# Changing a minibinder against a YbaB/EbfC family protein

The target is a nucleoid-associated protein of the YbaB/EbfC family, from Pseudonocardiaceae.

Target sequence: MTDQPSLGELAARAERLDQARLALKRDLAERVVLGRDDSGLVEIGVDHTGKVVEVAVNAALVGRVDPKVLANAILRAADEAQRKARELVAERRSYYLGTQ

Starting binder: MEFSESAAELFERLLEEAGDDPEELYAVIFDFAAALIPDAARHTRYRVEREGDWVRIRFEDDEEEQ

This is the structural model for those sequences.
Amino acid sequence: MTDQPSLGELAARAERLDQARLALKRDLAERVVLGRDDSGLVEIGVDHTGKVVEVAVNAALVGRVDPKVLANAILRAADEAQRKARELVAERRSYYLGTQ
Amino acid sequence: MEFSESAAELFERLLEEAGDDPEELYAVIFDFAAALIPDAARHTRYRVEREGDWVRIRFEDDEEEQ
Repeated sequence: MTDQPSLGELAARAERLDQARLALKRDLAERVVLGRDDSGLVEIGVDHTGKVVEVAVNAALVGRVDPKVLANAILRAADEAQRKARELVAERRSYYLGTQ
Repeated sequence: MEFSESAAELFERLLEEAGDDPEELYAVIFDFAAALIPDAARHTRYRVEREGDWVRIRFEDDEEEQ
């Protein structure tokens, strides 16, 4: 008889890890992370991979700004959303898989 | 910086062409955002929603298509 963990015990651990990875994947798949520019002119939503899925503009302000200002606001909002998405992924990964 | 001068000039011209039409204006803003962001949506369809002063464009993926 062996003193090692049984094949059943190893399989159960692998199953729990696989379930945790699936739960993480499912959690992230539905997340939209929002970023705004400093002036509140534009808001961009990305999914957990950083892909843009929403763009919002403040219609009361958007027609009153220089196009270069608006373009920069879009870039800043996107950068913020993507940075926050990377932070969200890291945090949710730690939550599901942290000490495992 | 990822923003280029020629992209800014194109964006300014497209905004001028959109004029006062809100849907054209928001389409130009989306096209510009898509051009500036790697892997921006290759999509397909989108919806425009209004929420007070905010106008929001949401993109839909093909994988939801049946």

All structures and changes in binding described here are computer predictions, not measurements.

1. What do W54->I and V55->W do in the binder's second strand? The pair is predicted to impair binding. Neither this variant nor the starting design docks in a reliable position, so contacts cannot explain the difference. The starting design remains the baseline, the best so far, on which each step builds.

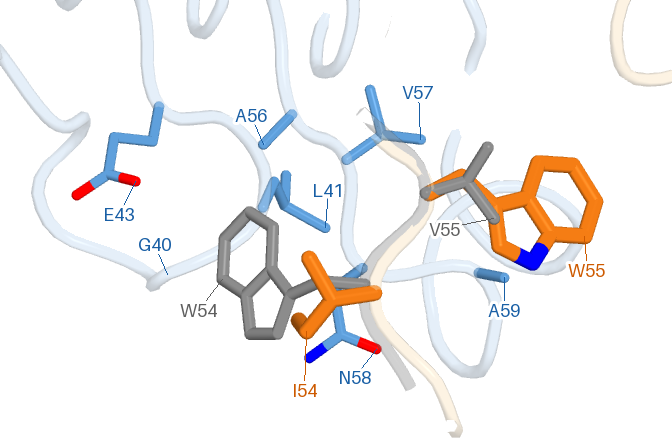
W54->I and V55->W near target L41 and A56 to A59, with old side chains gray, new ones orange and target residues blue. The close-ups each come from a single predicted structure, whose polar contacts are dashed; the text goes by what most predictions agree on, which may be fewer bonds.

2. How does the binder fare with R56->Y and F59->E, in the same strand? Predicted binding is about the same. One charge goes and another arrives, but the binder still has no dependable placement, and neither change is kept.

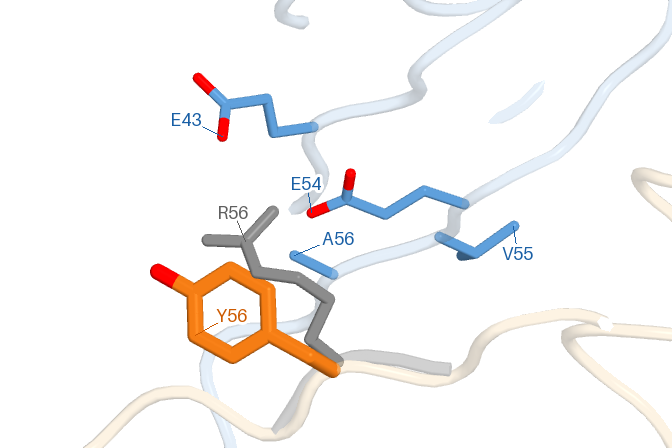
R56->Y with target E43, E54, V55 and A56.

3. What follows from E16->R in the binder's first helix, with A33->V and I37->V in its second? This design is predicted to bind better and becomes the baseline. A well-defined complex appears: V33 rests against target V52, V55 and I74, and V37 against target V52, while R16 has no lasting contact. The valines plausibly suit this hydrophobic patch, though no single change can be credited.

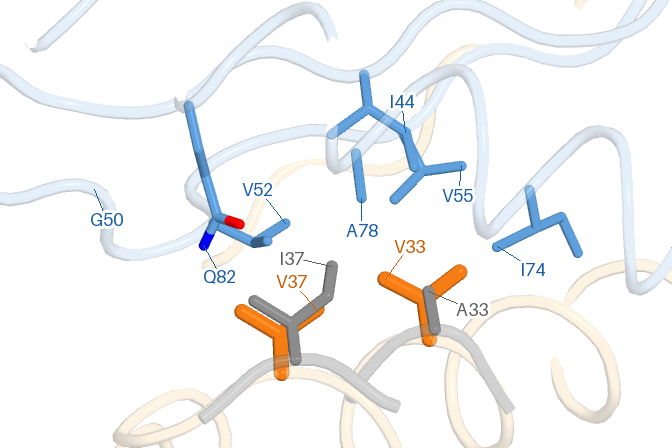
A33->V and I37->V with target V52, V55, I74 and Q82.

4. What about W54->F and I57->L in the binder's second strand? They are computed to be favorable, and both are carried forward. W54 spreads over target G40 to V42 and A56 to N58, whereas the smaller F54 touches only the latter stretch. L57 preserves the backbone hydrogen bond to target V55, and binder R56 replaces R58 against target E54. A more compact ring may fit better here, but the leucine could also contribute.

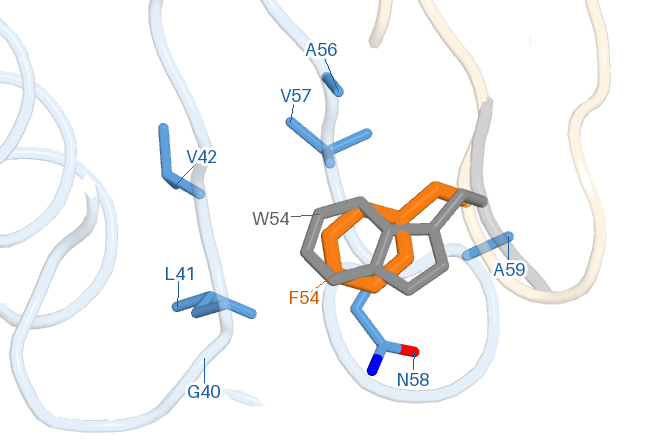
W54->F with target G40 to V42 and A56 to A59.

5. Does E12->S, in the binder's first helix, make a difference? The ranking is essentially unchanged, and the baseline stays. Glutamate lies against target P67 and K68, while the shorter serine reaches only P67, and binder L25 picks up target V62. The contact with K68 seems dispensable in this setting.

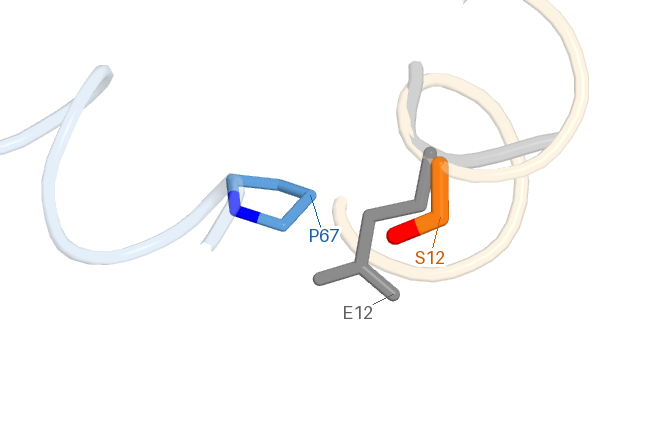
E12->S with target P67, the old binder superimposed on the new pose.

6. What happens with I29->A in the binder's second helix, plus F54->W and F59->R in its second strand? The variant is predicted to bind far worse and is dropped. In the baseline, I29 touches target I74, F54 covers A56 to N58, and F59 lies on V52, V53 and V55. Afterward the binder has no reliable position. Shrinking one hydrophobic contact and charging another could both hurt, but the effects cannot be separated.

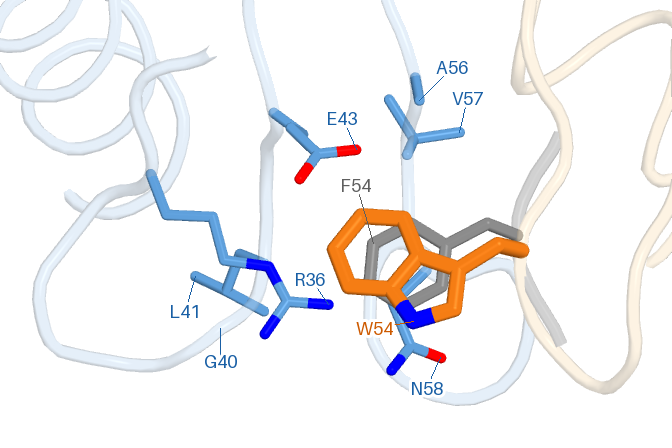
F54->W with target G40, L41, E43 and A56 to N58.

7. How do D53->G in a binder loop and V55->L and L57->I in the following strand turn out? They rank worse and are set aside. All three positions keep their backbone hydrogen bonds, to target A59, V57 and V55 respectively. L55 adds contact with target A59, while binder R56 leaves E54. Glycine may make the loop too flexible, though the contacts give no clear cause.

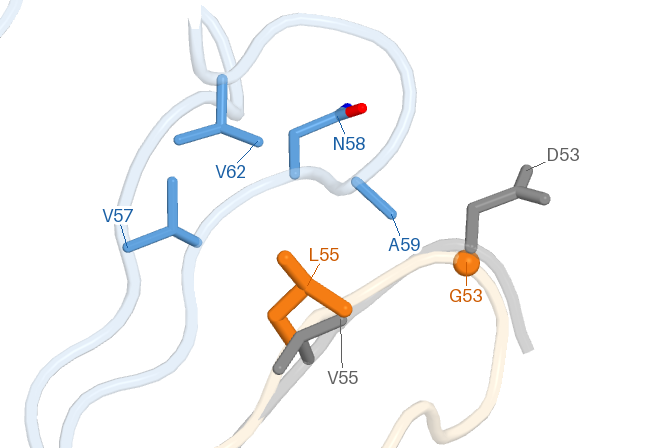
V55->L and D53->G with target V57, N58, A59 and V62.

8. What is the effect of F11->Y in the binder's first helix, with H43->Q and D61->A in its loops? The set is computed to be unfavorable and is not retained. F11 nestles against target L70, A71 and I74, but Y11 only grazes P67 and L70. Q43 still touches target K51 yet lacks histidine's hydrogen bond to the V52 backbone, and A61 gives up the salt bridge to K51. Any of these losses could account for the result.

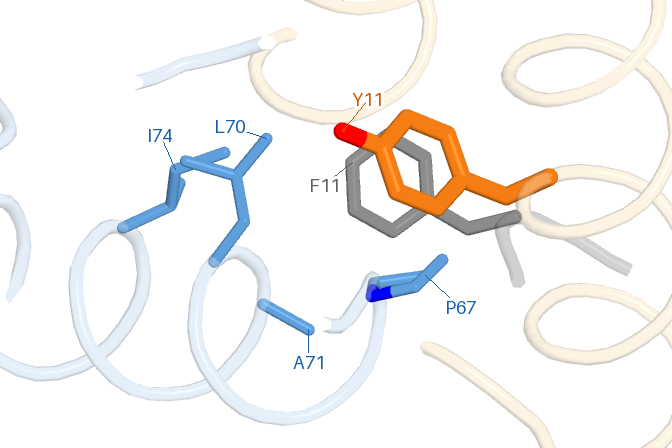
F11->Y with target P67, L70, A71 and I74.

9. Where do D39->I in a binder loop and R50->L in its first strand lead? They are predicted to impair binding severely, so the baseline stands. D39 sits against target K51, and R50 just brushes A59. With both made hydrophobic, the docking becomes uncertain. Such light contacts do not readily explain so large a drop.

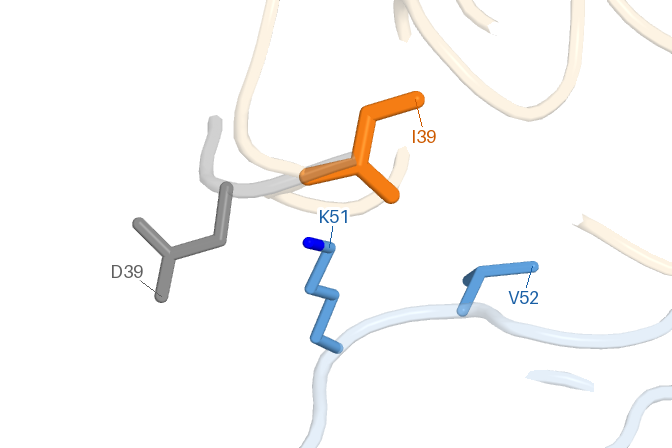
D39->I with target K51 and V52.

10. How does the binder respond to S6->A in its first helix, F59->R in its second strand and D61->T just beyond? It ranks far worse, and the changes are discarded. S6 has no regular partner, but F59 covers target valines and D61 pairs with target K51. The variant has no convincing placement, perhaps because it adds positive charge and removes negative charge near that lysine.

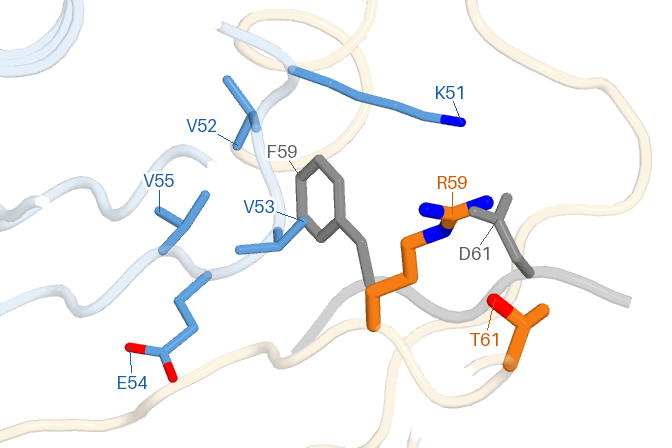
F59->R and D61->T with target K51 to V55.

11. What does I29->Y do on its own, in the binder's second helix? It is computed to be strongly unfavorable and is rejected. Isoleucine contacts target I74, whereas with tyrosine no trustworthy complex forms. A bulky ring with a polar hydroxyl probably fits poorly in this hydrophobic spot.

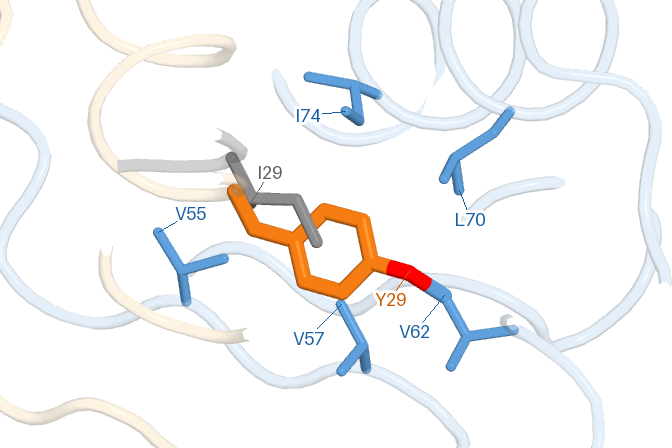
I29->Y with target V55, V57, V62, L70 and I74.

12. And L57->F alone, in the binder's second strand? This variant is predicted to bind worse, so leucine stays. The backbone hydrogen bond to target V55 survives, but binder H43 loses K51, and R58 displaces R56 at target E54. The larger ring gains no contact of its own and may shift its neighbors.

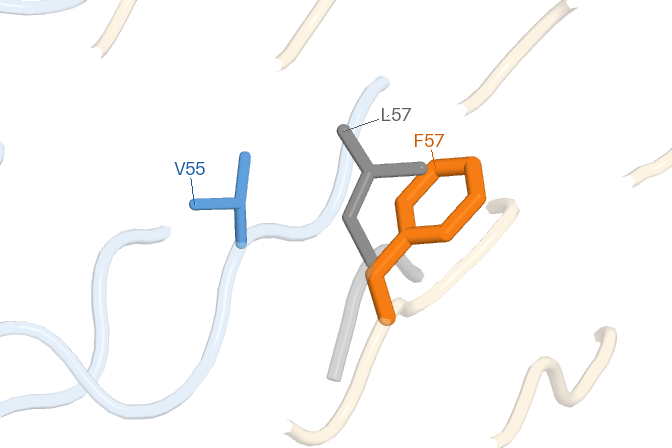
L57->F with target V55.

13. What comes of A8->R in the binder's first helix? It is predicted to improve binding and joins the baseline. Alanine has no persistent contact, whereas arginine lies along target A71 and hydrogen-bonds to N72 and the K68 backbone. Its length and hydrogen-bond donors likely let it reach a helix surface that alanine cannot. Binder L25, I29 and L57 also gain contacts, with target V62, L70 and V55 respectively.

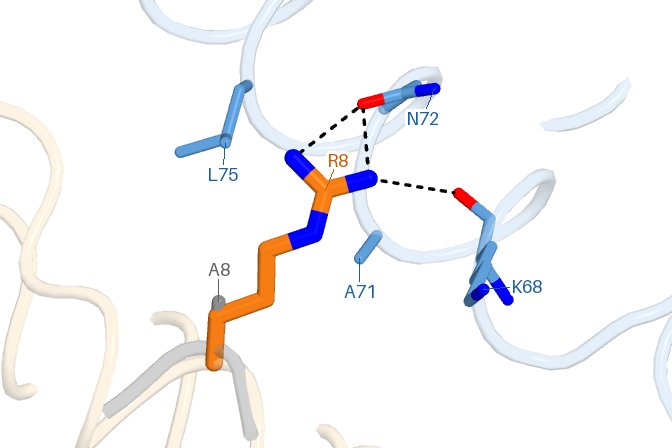
A8->R with target K68, A71, N72 and L75.

14. How do F59->R in the binder's second strand and D62->E in its tail perform? Binding is predicted to be much worse, and neither is adopted. F59 lies across target V52 to V55 and bonds to the V53 backbone, while D62 has no stable partner. The variant loses its defined position. Since D62->E is conservative, the arginine is the likelier cause.

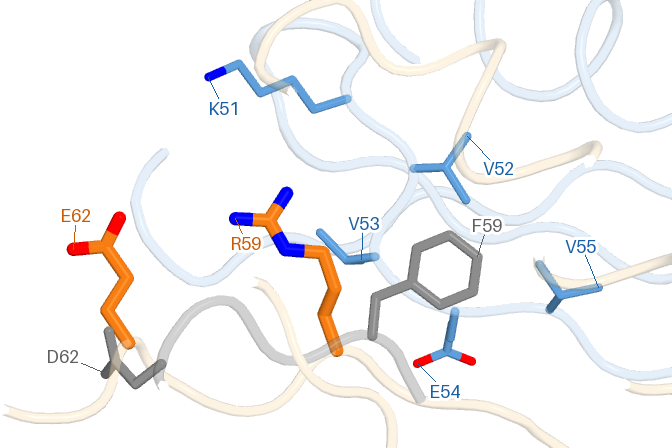
F59->R and D62->E with target K51 to V55.

15. What results from M1->L at the binder's N-terminus, F11->L in its first helix and F54->W in its second strand? The combination ranks worse, leaving the baseline as it is. L1 reaches target Q82, where methionine had no steady contact, and W54 extends onto G40 to V42. However, L11 lets go of target L70, and binder R8 loses A71 and its bond to the K68 backbone. A looser grip by the first helix may outweigh the gains.

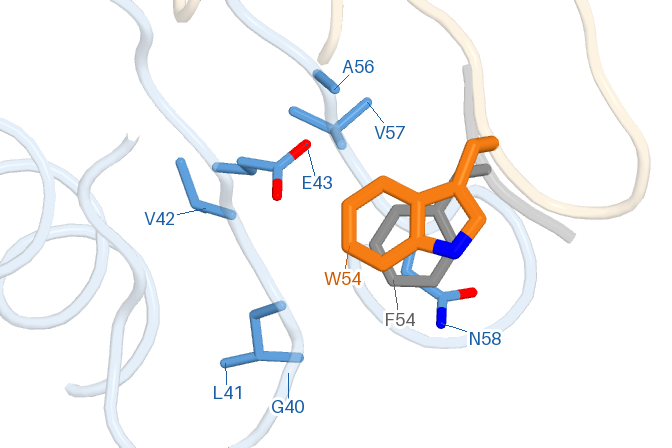
F54->W with target G40 to E43 and A56 to N58.

16. What if F54->W is paired with D39->G in a binder loop? The pair is computed to be unfavorable and is not kept. D39 has no consistent contact in this baseline, and G39 only skims target K51. W54 adds target R36 and G40 to E43, yet binder R8 again loses its bond to the K68 backbone. A wider footprint does not guarantee better predicted binding.

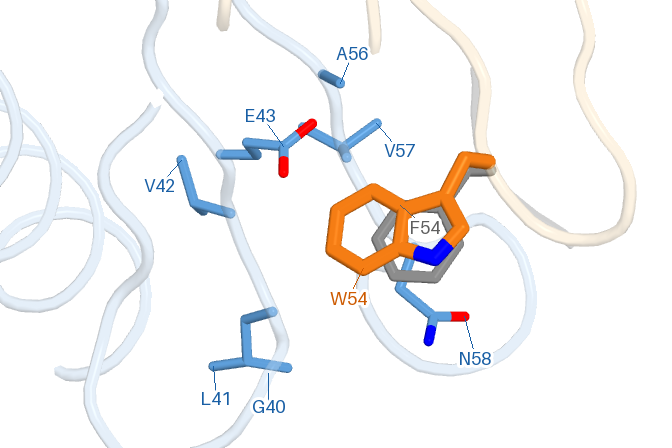
F54->W with target G40 to E43 and A56 to N58.

17. What do F54->W and F59->R do together in the binder's second strand? They are predicted to impair binding greatly and are dropped. W54 again spreads onto target G40 to V42. R59 keeps the backbone bond to target V53 but leaves V52, E54 and V55 and comes close to the positive K51. Binder R8 and F11 also lose contacts. Lost hydrophobic packing and charge repulsion would fit the large decline seen in every step containing R59, although that change is never tested alone.

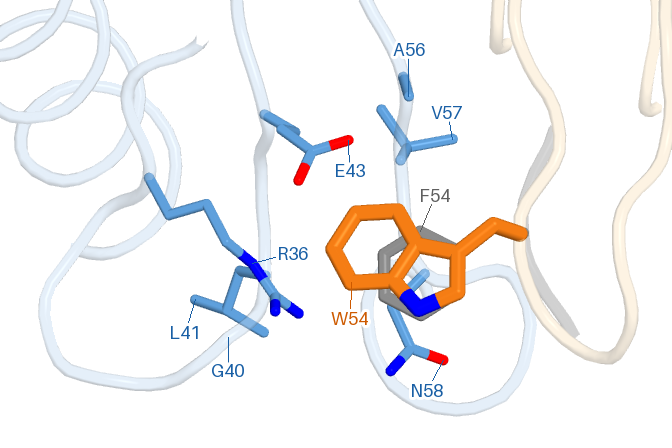
F54->W with target R36, G40, L41, E43 and A56 to N58.

18. How do M1->L at the binder's N-terminus and Y26->A and P38->E in its second helix fare? The design is predicted to bind far better and becomes the baseline. None of the old residues holds a steady contact. Now L1 touches target A78 and D79, with a backbone hydrogen bond to D79, and A26 sits against target V55. E38 lies against target K51 and hydrogen-bonds to the V52 backbone. Alanine may let the helix settle closer, and glutamate complements the lysine's charge, but the credit is shared, especially as L1 also appears in step 15.

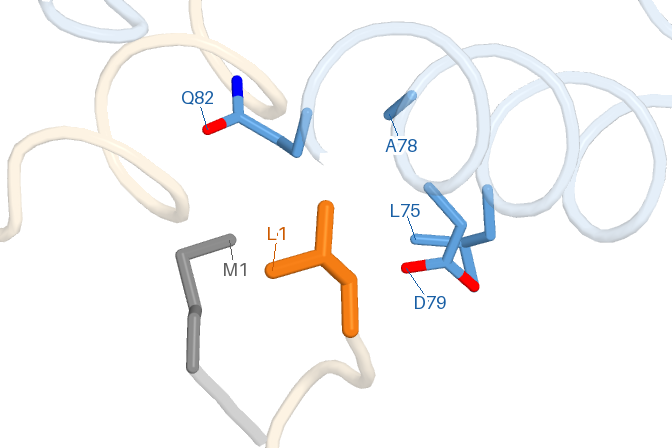
M1->L with target L75, A78, D79 and Q82, the old binder superimposed on the new pose.

The design from step 18 is the best overall and ranks far better than the start, with a confidently modelled interface. It carries M1->L, A8->R, E16->R, Y26->A, A33->V, I37->V, P38->E, W54->F and I57->L.

Final binder: LEFSESARELFERLLREAGDDPEELAAVIFDFVAALVEDAARHTRYRVEREGDFVRLRFEDDEEEQ

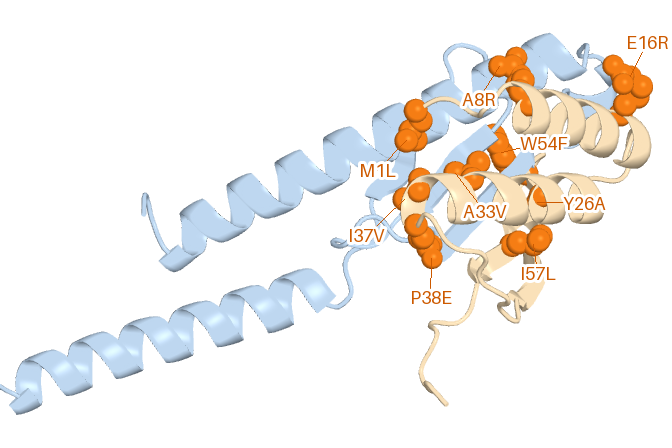
The final complex, with the target pale blue, the binder pale orange and side chains that differ from the start as orange spheres.

For this target, the predictions favor a binder that pairs a strand with the target's V53 to A59 stretch through backbone hydrogen bonds. On that binder strand, they favor F54 over target A56 to N58, leucine at 57 and F59 over target V53 to V55, with R56 and R58 forming salt bridges to target E54.

The binder's helices supply hydrophobic cover: F11 and L15 on target A71 and I74, and a small A26 and aliphatic I29 on target V55. Around these, the models favor a long hydrogen-bond donor, R8, toward target K68 and N72, and acidic E38 and D61 beside target K51.

The predictions argue against tyrosine at binder position 29 and phenylalanine at 57. From combined changes only, they also caution against arginine at 59, tryptophan at 54, replacing F11 and removing the charge of D61.